Shaping a nanobody against a histidine kinase domain

The surface our nanobody covers is almost entirely helical, a strip of leucine, alanine and methionine bordered by polar and charged side chains. It belongs to a bacterial signal transduction protein containing a histidine kinase dimerisation/phosphoacceptor domain.

Target: MGTPSEPVSLSADQIGELNRQLSNMRHDINNHLSLIMAAVELIRYKPQMGERMMVTLAEQPPKISEALRKFSVEFEGALRITRS

Starting nanobody: QVQLQESGGGLVQAGGSLRLSCAASGRIFRILLMGWFRQAPGTEREFVAAIFWDDGKTYYADSVKGRFTISIDKAKNTVYLQMNSLKPEDTAVYYCAAIARDRSGTQYLYWGQGTQVTVSS

Backbone model:
Amino acid sequence: MGTPSEPVSLSADQIGELNRQLSNMRHDINNHLSLIMAAVELIRYKPQMGERMMVTLAEQPPKISEALRKFSVEFEGALRITRS
Amino acid sequence: QVQLQESGGGLVQAGGSLRLSCAASGRIFRILLMGWFRQAPGTEREFVAAIFWDDGKTYYADSVKGRFTISIDKAKNTVYLQMNSLKPEDTAVYYCAAIARDRSGTQYLYWGQGTQVTVSS
Repeated sequence: MGTPSEPVSLSADQIGELNRQLSNMRHDINNHLSLIMAAVELIRYKPQMGERMMVTLAEQPPKISEALRKFSVEFEGALRITRS
Repeated sequence: QVQLQESGGGLVQAGGSLRLSCAASGRIFRILLMGWFRQAPGTEREFVAAIFWDDGKTYYADSVKGRFTISIDKAKNTVYLQMNSLKPEDTAVYYCAAIARDRSGTQYLYWGQGTQVTVSS
């Protein structure tokens, strides 16, 4: 993980955009986590739903990773960080 | 951005019937399933019934099987719960739930605000 070689200056508009993107990422991740918990509860209540709910469960972790990656790109771009 | 609106709750005597409805509105691309949960005071939320949107496959909690019937109207994005042979132990707030994709393709879990069902002896 790299850091910039010099101080980075961000305008108020740039900070606002980063905050909006952070808020969007948090919202998306919380939704994915809520769906995981609901799927687990449904399987607990009716194990026969398990096969179909496993498809839903399997989709959520990659979506969480994508939300994190999307924000990381915006954050590193704004702070001029090159990720290895 | 998706709203679930329950209706049909109320007070009924034991042995009676009620029909709950839940309409989904807003920016819905594709519903995977809708269902009903219930919660009585001092208890954990309990699964009641669910129906998958694509093939209509249904699932019921053992405590309601044979008495409750879940069904859908795909054109109205509406799920129904027909509750027959009601017992005092069915008294609870009934919540509609939906797992659906929005236009971005992301799945979300949505909850309604709940509708009270009270079964008197």

All structures and outcomes here are computed, not measured, so real binding may differ. Residues are numbered sequentially along each chain, not by an antibody scheme.

At the start, the binder's framework meets target L42, Y45 and K46, its CDR2 loop covers target Q48, M49 and R52, and its CDR3 reaches target N31, L35 and E59. Each round makes one or more swaps in the best binder so far, called the reference.

1. Does L32D strengthen or weaken the complex with the target? Prediction: It strengthens it, and the variant becomes the reference. This CDR1 leucine only grazes target T56, and the aspartate has no lasting partner. A charged group may suit a position so little engaged, but the contacts do not explain the gain.

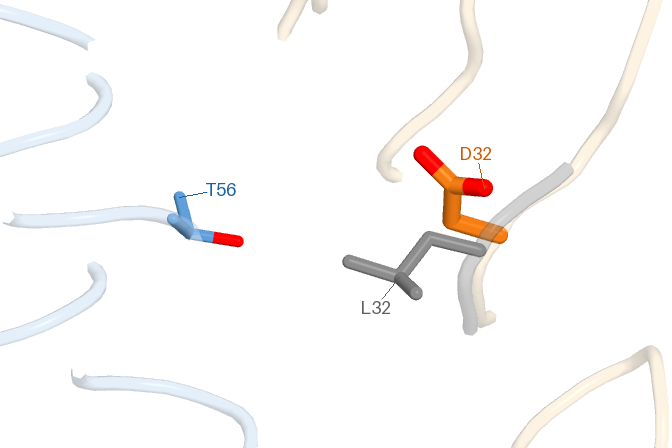
L32D near target T56, with the old side chain in gray, the new one in orange and the target residue in blue. Each close-up shows one of several predicted models, with close polar atoms joined by dashes; a bond that most other predictions lack is treated as absent in the text.

2. Do F29Y, K57S and T106N tighten the binder's hold on the target? Prediction: No, binding gets weaker, and the reference stands. Binder position 29 stays off the target, S57 now brushes target R52, and N106 trades light contact with target H32 and K63 for a hydrogen bond to K63. The cause is unclear, but notice that a new hydrogen bond guarantees nothing.

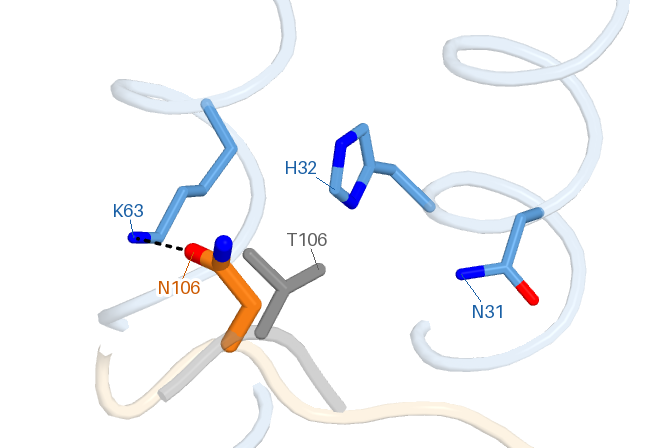
T106N beside target N31, H32 and K63.

3. Is the I99F variant a stronger binder than the reference? Prediction: Yes, stronger, so F99 is carried forward. In CDR3, isoleucine rests on target L35 alone, whereas phenylalanine spans L35, A38 and L42. Binder Q107 also settles against target L35. The broad ring probably covers more of this nonpolar helix face, shielding it from water.

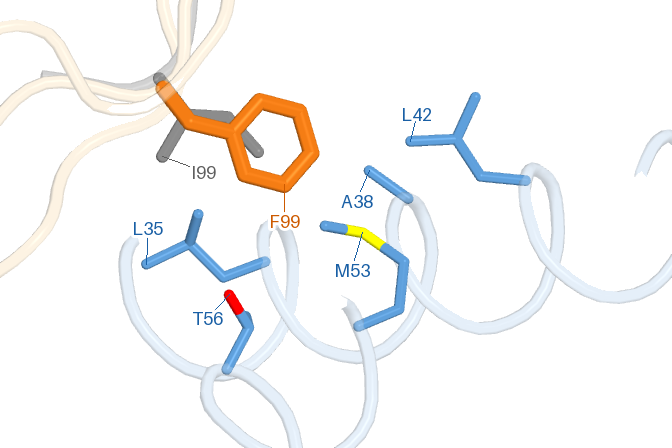
I99F among target L35, A38 and L42.

4. Is binding impaired by Y59R, F99W and R101H? Prediction: Yes, severely, and all three are dropped. In the reference, binder Y59 lies against target Q48 and M49, F99 covers the nonpolar face, and R101 forms a salt bridge with target E59. The variant cannot be placed reliably, so we cannot tell which disturbance matters.

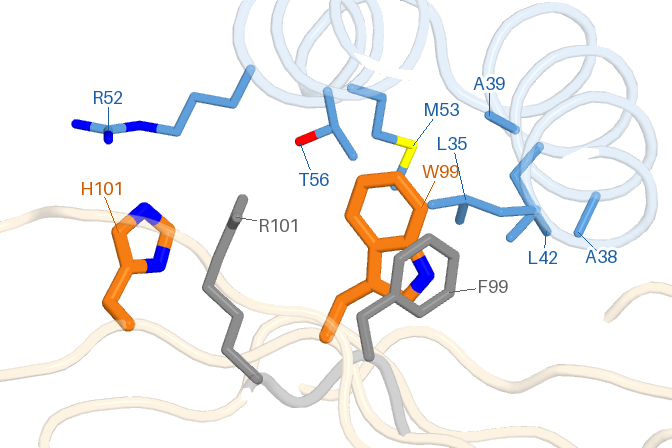
F99W and R101H with target L35, A38, L42 and R52.

5. Do D54T, T106K and Y108F strengthen or weaken the complex? Prediction: They weaken it greatly, and we keep the reference. Beforehand, binder D54 pairs with target R52, T106 skims target N31, H32 and K63, and Y108 leans on target N31. No dependable arrangement emerges afterward. A lysine near target K63 might be repelled, though that is only an inference.

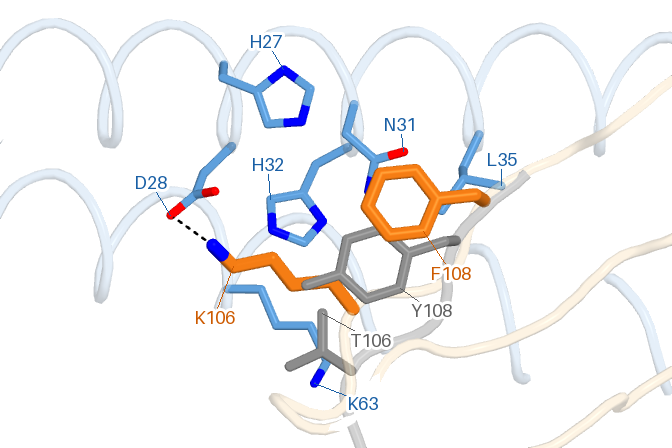
T106K and Y108F near target N31, H32 and K63.

6. Does T58A strengthen the binder's grip? Prediction: No, binding stays roughly where it is, and T58 is retained. Neither side chain at this CDR2 position engages the target steadily. Elsewhere, binder F99 picks up target M53 as binder L33 lets it go, and binder R45 loses its salt bridge to target E41. Contacts can shift with little net effect.

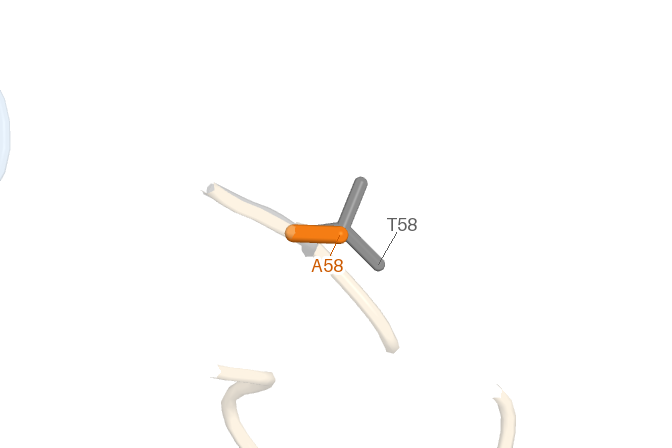
T58A, with no target residue close enough to draw.

7. Is the variant with K57S, F99I and T106R stronger than the reference? Prediction: No, far weaker, so it is set aside. Binder position 57 grazes target R52 either way. Where threonine makes only light contact, R106 gains a salt bridge to target D28 and a hydrogen bond to target H32. Yet I99 gives up target A38 and L42, while binder L33 and Q107 lose target M53 and L35, respectively. Given round 3, the missing ring probably contributes.

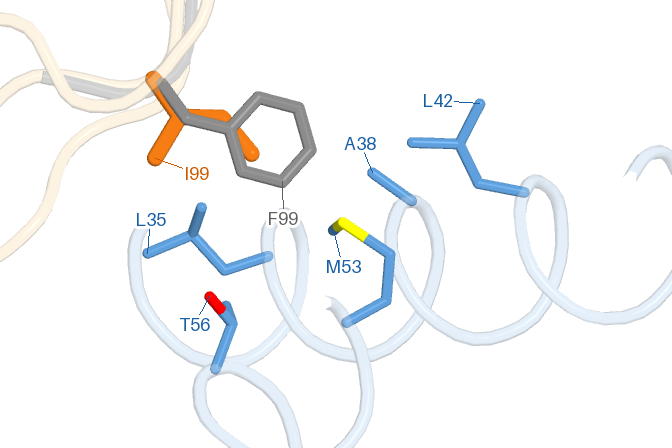
F99I facing target L35, A38 and L42.

8. Is binding impaired by D54A, A100V and Y108W? Prediction: Not at all; it is enhanced, and all three swaps enter the reference. Binder A54 forfeits the salt bridge to target R52, and position 100 stays out of contact. W108 extends the tyrosine's footprint from target N31 to H27 and D28 as well. The larger ring is a plausible source of the gain, but no swap is tested alone.

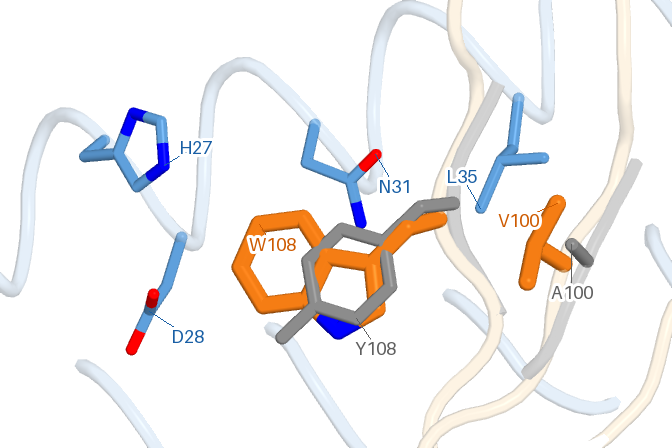
Y108W and A100V with target H27, D28, N31 and L35.

9. Do F99I, T106R and W108Y strengthen or weaken the complex? Prediction: They weaken it sharply, and none is kept. Binder I99 holds only target L35, R106 loses the hydrogen bond that T106 now makes to target K63, and Y108 merely brushes target N31 and L35. Framework contacts with target L42, Y45 and K46 also go, suggesting that CDR3 changes can unsettle the wider interface.

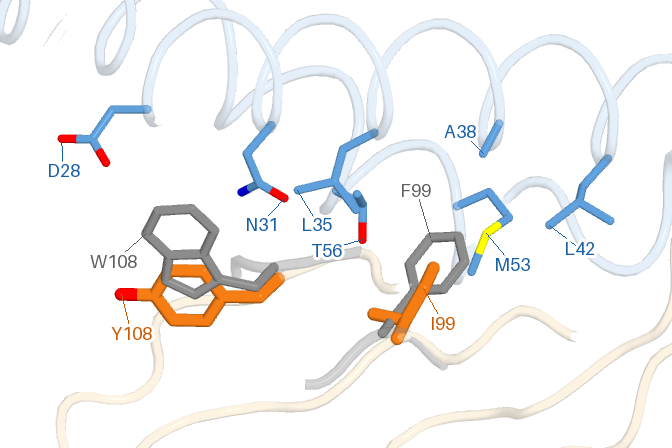
F99I and W108Y along target N31, L35, A38 and L42.

10. Do L33V, F52S and T106S tighten the binder's hold? Prediction: No, binding gets much weaker, and the reference stays. There, binder L33 meets target M53, F52 nestles against target M49, R52 and M53, and T106 bonds to target K63. The variant has no trustworthy placement, but smaller side chains at 33 and 52 could leave the methionines uncovered.

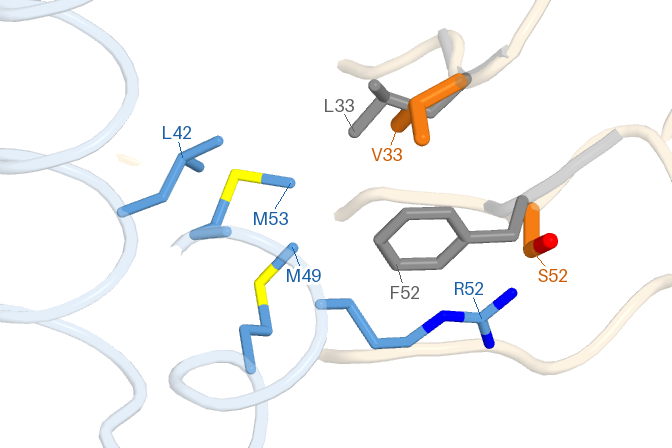
F52S and L33V, laid onto the reference pose, near target M49, R52 and M53.

11. Is the variant with A50D, T106W and W108Q a stronger binder? Prediction: No, far weaker, and it is discarded. Binder A50 lightly touches target M49, so aspartate may put a charge beside a nonpolar group. The other swaps remove the hydroxyl near target K63 and the ring over target H27, D28 and N31. With the new geometry uncertain, each remains a suspect.

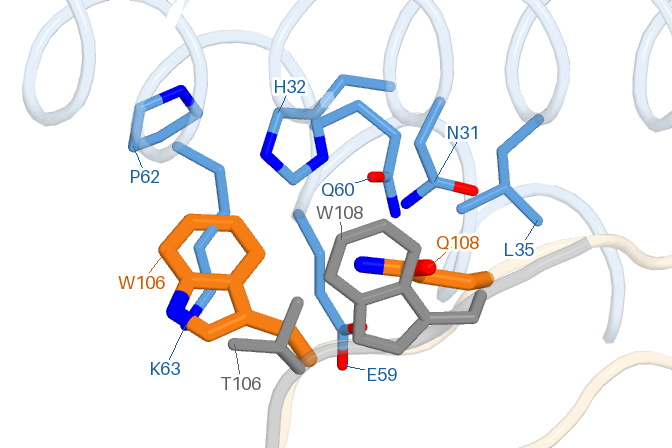
W108Q and T106W, overlaid on the reference pose, beside target N31, H32 and K63.

12. Is binding impaired by F52L, F99Y and L109F? Prediction: Yes, heavily, so the reference is unchanged. Binder F52 and F99 each cover nonpolar target surface, while L109 sits against target S34 and L35, its backbone bonded to target N31. The swaps look conservative, yet no convincing complex results. Altered shapes or a buried hydroxyl could be responsible.

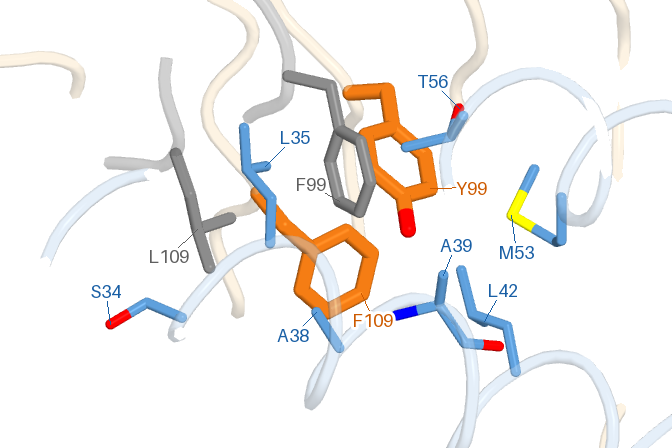
F99Y and L109F near target S34, L35, A38 and L42.

13. Do F52L, D55Y and Y59F strengthen or weaken the complex? Prediction: They weaken it greatly and are left behind. CDR2 loses its ring over target M49, R52 and M53, the charge that pairs with target R52, and the hydroxyl of the tyrosine beside target Q48. Where the variant sits is unresolved, and the three effects cannot be separated.

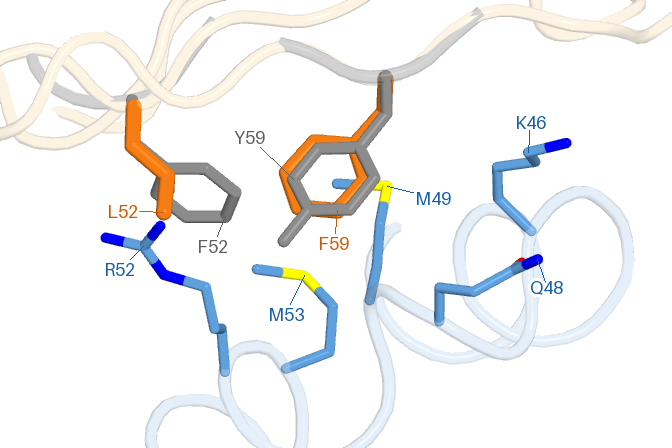
Y59F and F52L, placed on the reference pose, with target Q48, M49, R52 and M53.

14. Do L33T, D55W and K57D strengthen the binder's grip? Prediction: No, binding gets far weaker, and the reference holds. Binder L33 normally rests on target M53, while D55 pairs with target R52 and K57 grazes it. The new contacts are too uncertain to read, but offering an aspartate at 57 in place of 55 does not rescue this combination.

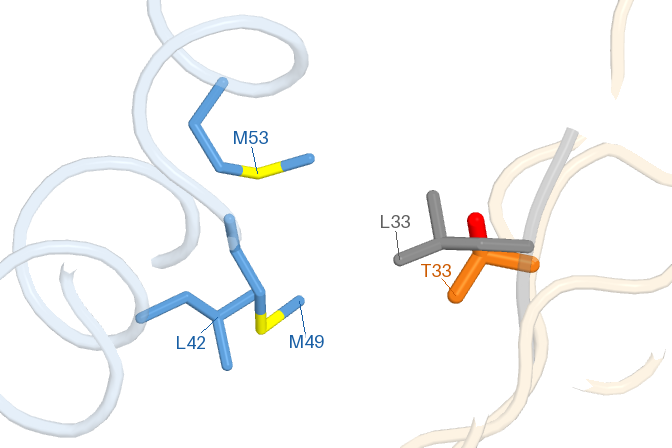
L33T beside target L42, M49 and M53.

15. Is the F52Q variant a stronger binder than the reference? Prediction: No, much weaker, so F52 stays. Phenylalanine lies against target M49, R52 and M53, whereas glutamine scarcely reaches R52. Binder L33 also loses target M53, binder E46 loses target Y45, and binder D55 loses its salt bridge. This lone swap suggests that the ring both covers the methionines and steadies other contacts, which a flexible polar side chain does poorly.

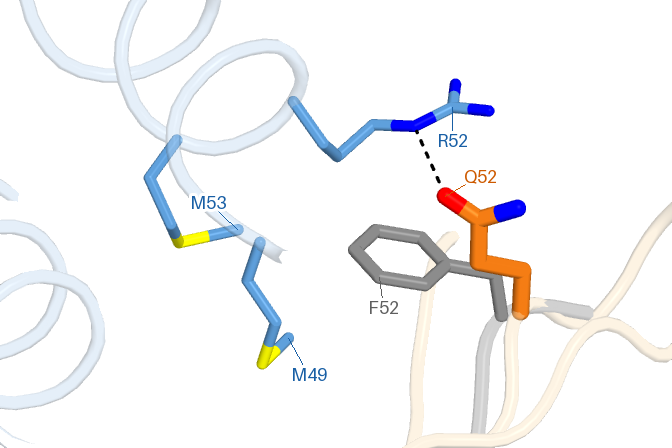
F52Q facing target M49, R52 and M53.

16. Is binding impaired by L33G, F52E and F99W? Prediction: Yes, severely, and nothing is carried forward. The original side chains cover target M49 and M53 and the L35, A38 and L42 face, and the variant finds no reliable fit. Round 15 makes glutamate at 52 a likely culprit, though glycine may leave a gap and tryptophan may crowd the helix.

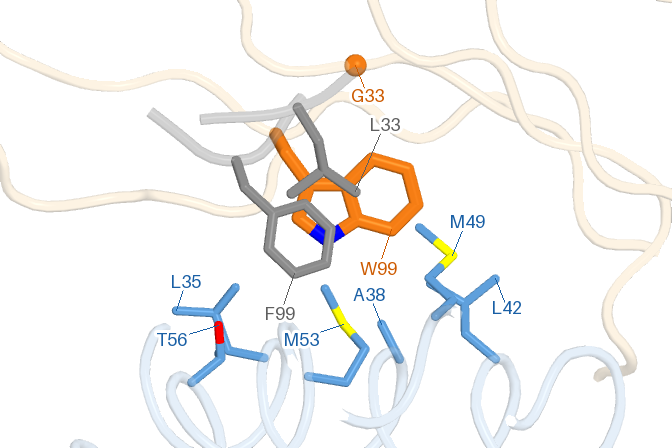
F99W and L33G among target L35, A38, L42 and M53.

17. Do K57S, T106N and W108Y strengthen or weaken the complex? Prediction: They weaken it, and the reference remains. Binder S57 turns a light touch on target R52 into a hydrogen bond, and N106 preserves the bond to target K63. Y108 keeps target N31 but loses H27 and D28. The smaller ring may be the cost, although K57S and T106N also appear in the setback of round 2.

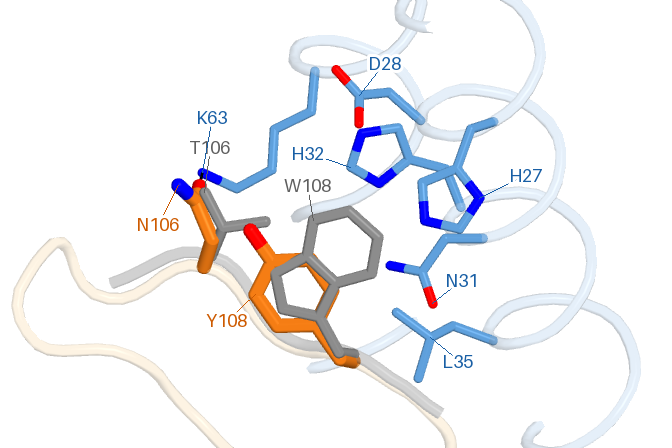
W108Y and T106N near target H27, D28, N31 and K63.

The best design overall is the reference from round 8, carrying L32D, D54A, I99F, A100V and Y108W. It is predicted to bind far better than the start, with a confidently modelled interface.

Final nanobody: QVQLQESGGGLVQAGGSLRLSCAASGRIFRIDLMGWFRQAPGTEREFVAAIFWADGKTYYADSVKGRFTISIDKAKNTVYLQMNSLKPEDTAVYYCAAFVRDRSGTQWLYWGQGTQVTVSS

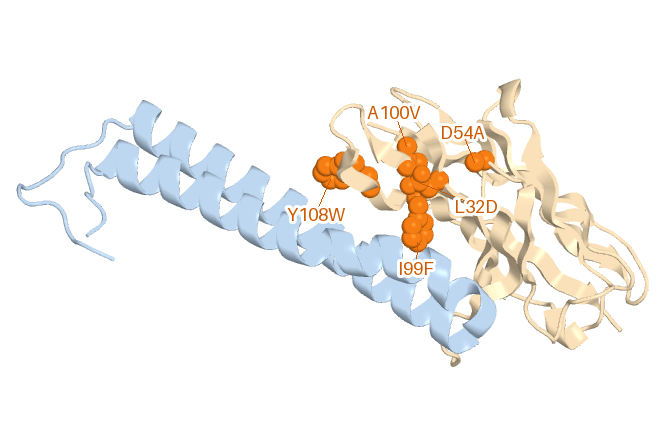
The final complex, with the target in pale blue, the binder in pale orange and the side chains changed from the start as orange spheres.

So what does this target want from a binder? The predictions favor phenylalanine at two binder positions: 99, across target L35, A38 and L42, and 52, against target M49, R52 and M53. Single swaps support both, and also favor aspartate over leucine at 32, for reasons the contacts leave open. Tryptophan at 108, over target H27, D28 and N31, looks helpful, though its evidence comes from combinations.

Around these, the favored design keeps binder L33, F37, F47, Y59 and L109 for nonpolar and aromatic packing. Binder R45, D55, D62 and R101 complement the charges of target E41, R52, K46 and E59, respectively, while binder T106 and Q107 add hydrogen bonds. The salt bridge from binder D54 appears dispensable.

The predictions argue against a polar replacement at 52 or a return to isoleucine at 99. Tryptophan or tyrosine at 99, leucine at 52 and every replacement tried at 106 occur only in losing combinations, so they warrant caution without individual blame. Above all, the predictions favor keeping the target's nonpolar strip covered over adding polar bonds at its edge.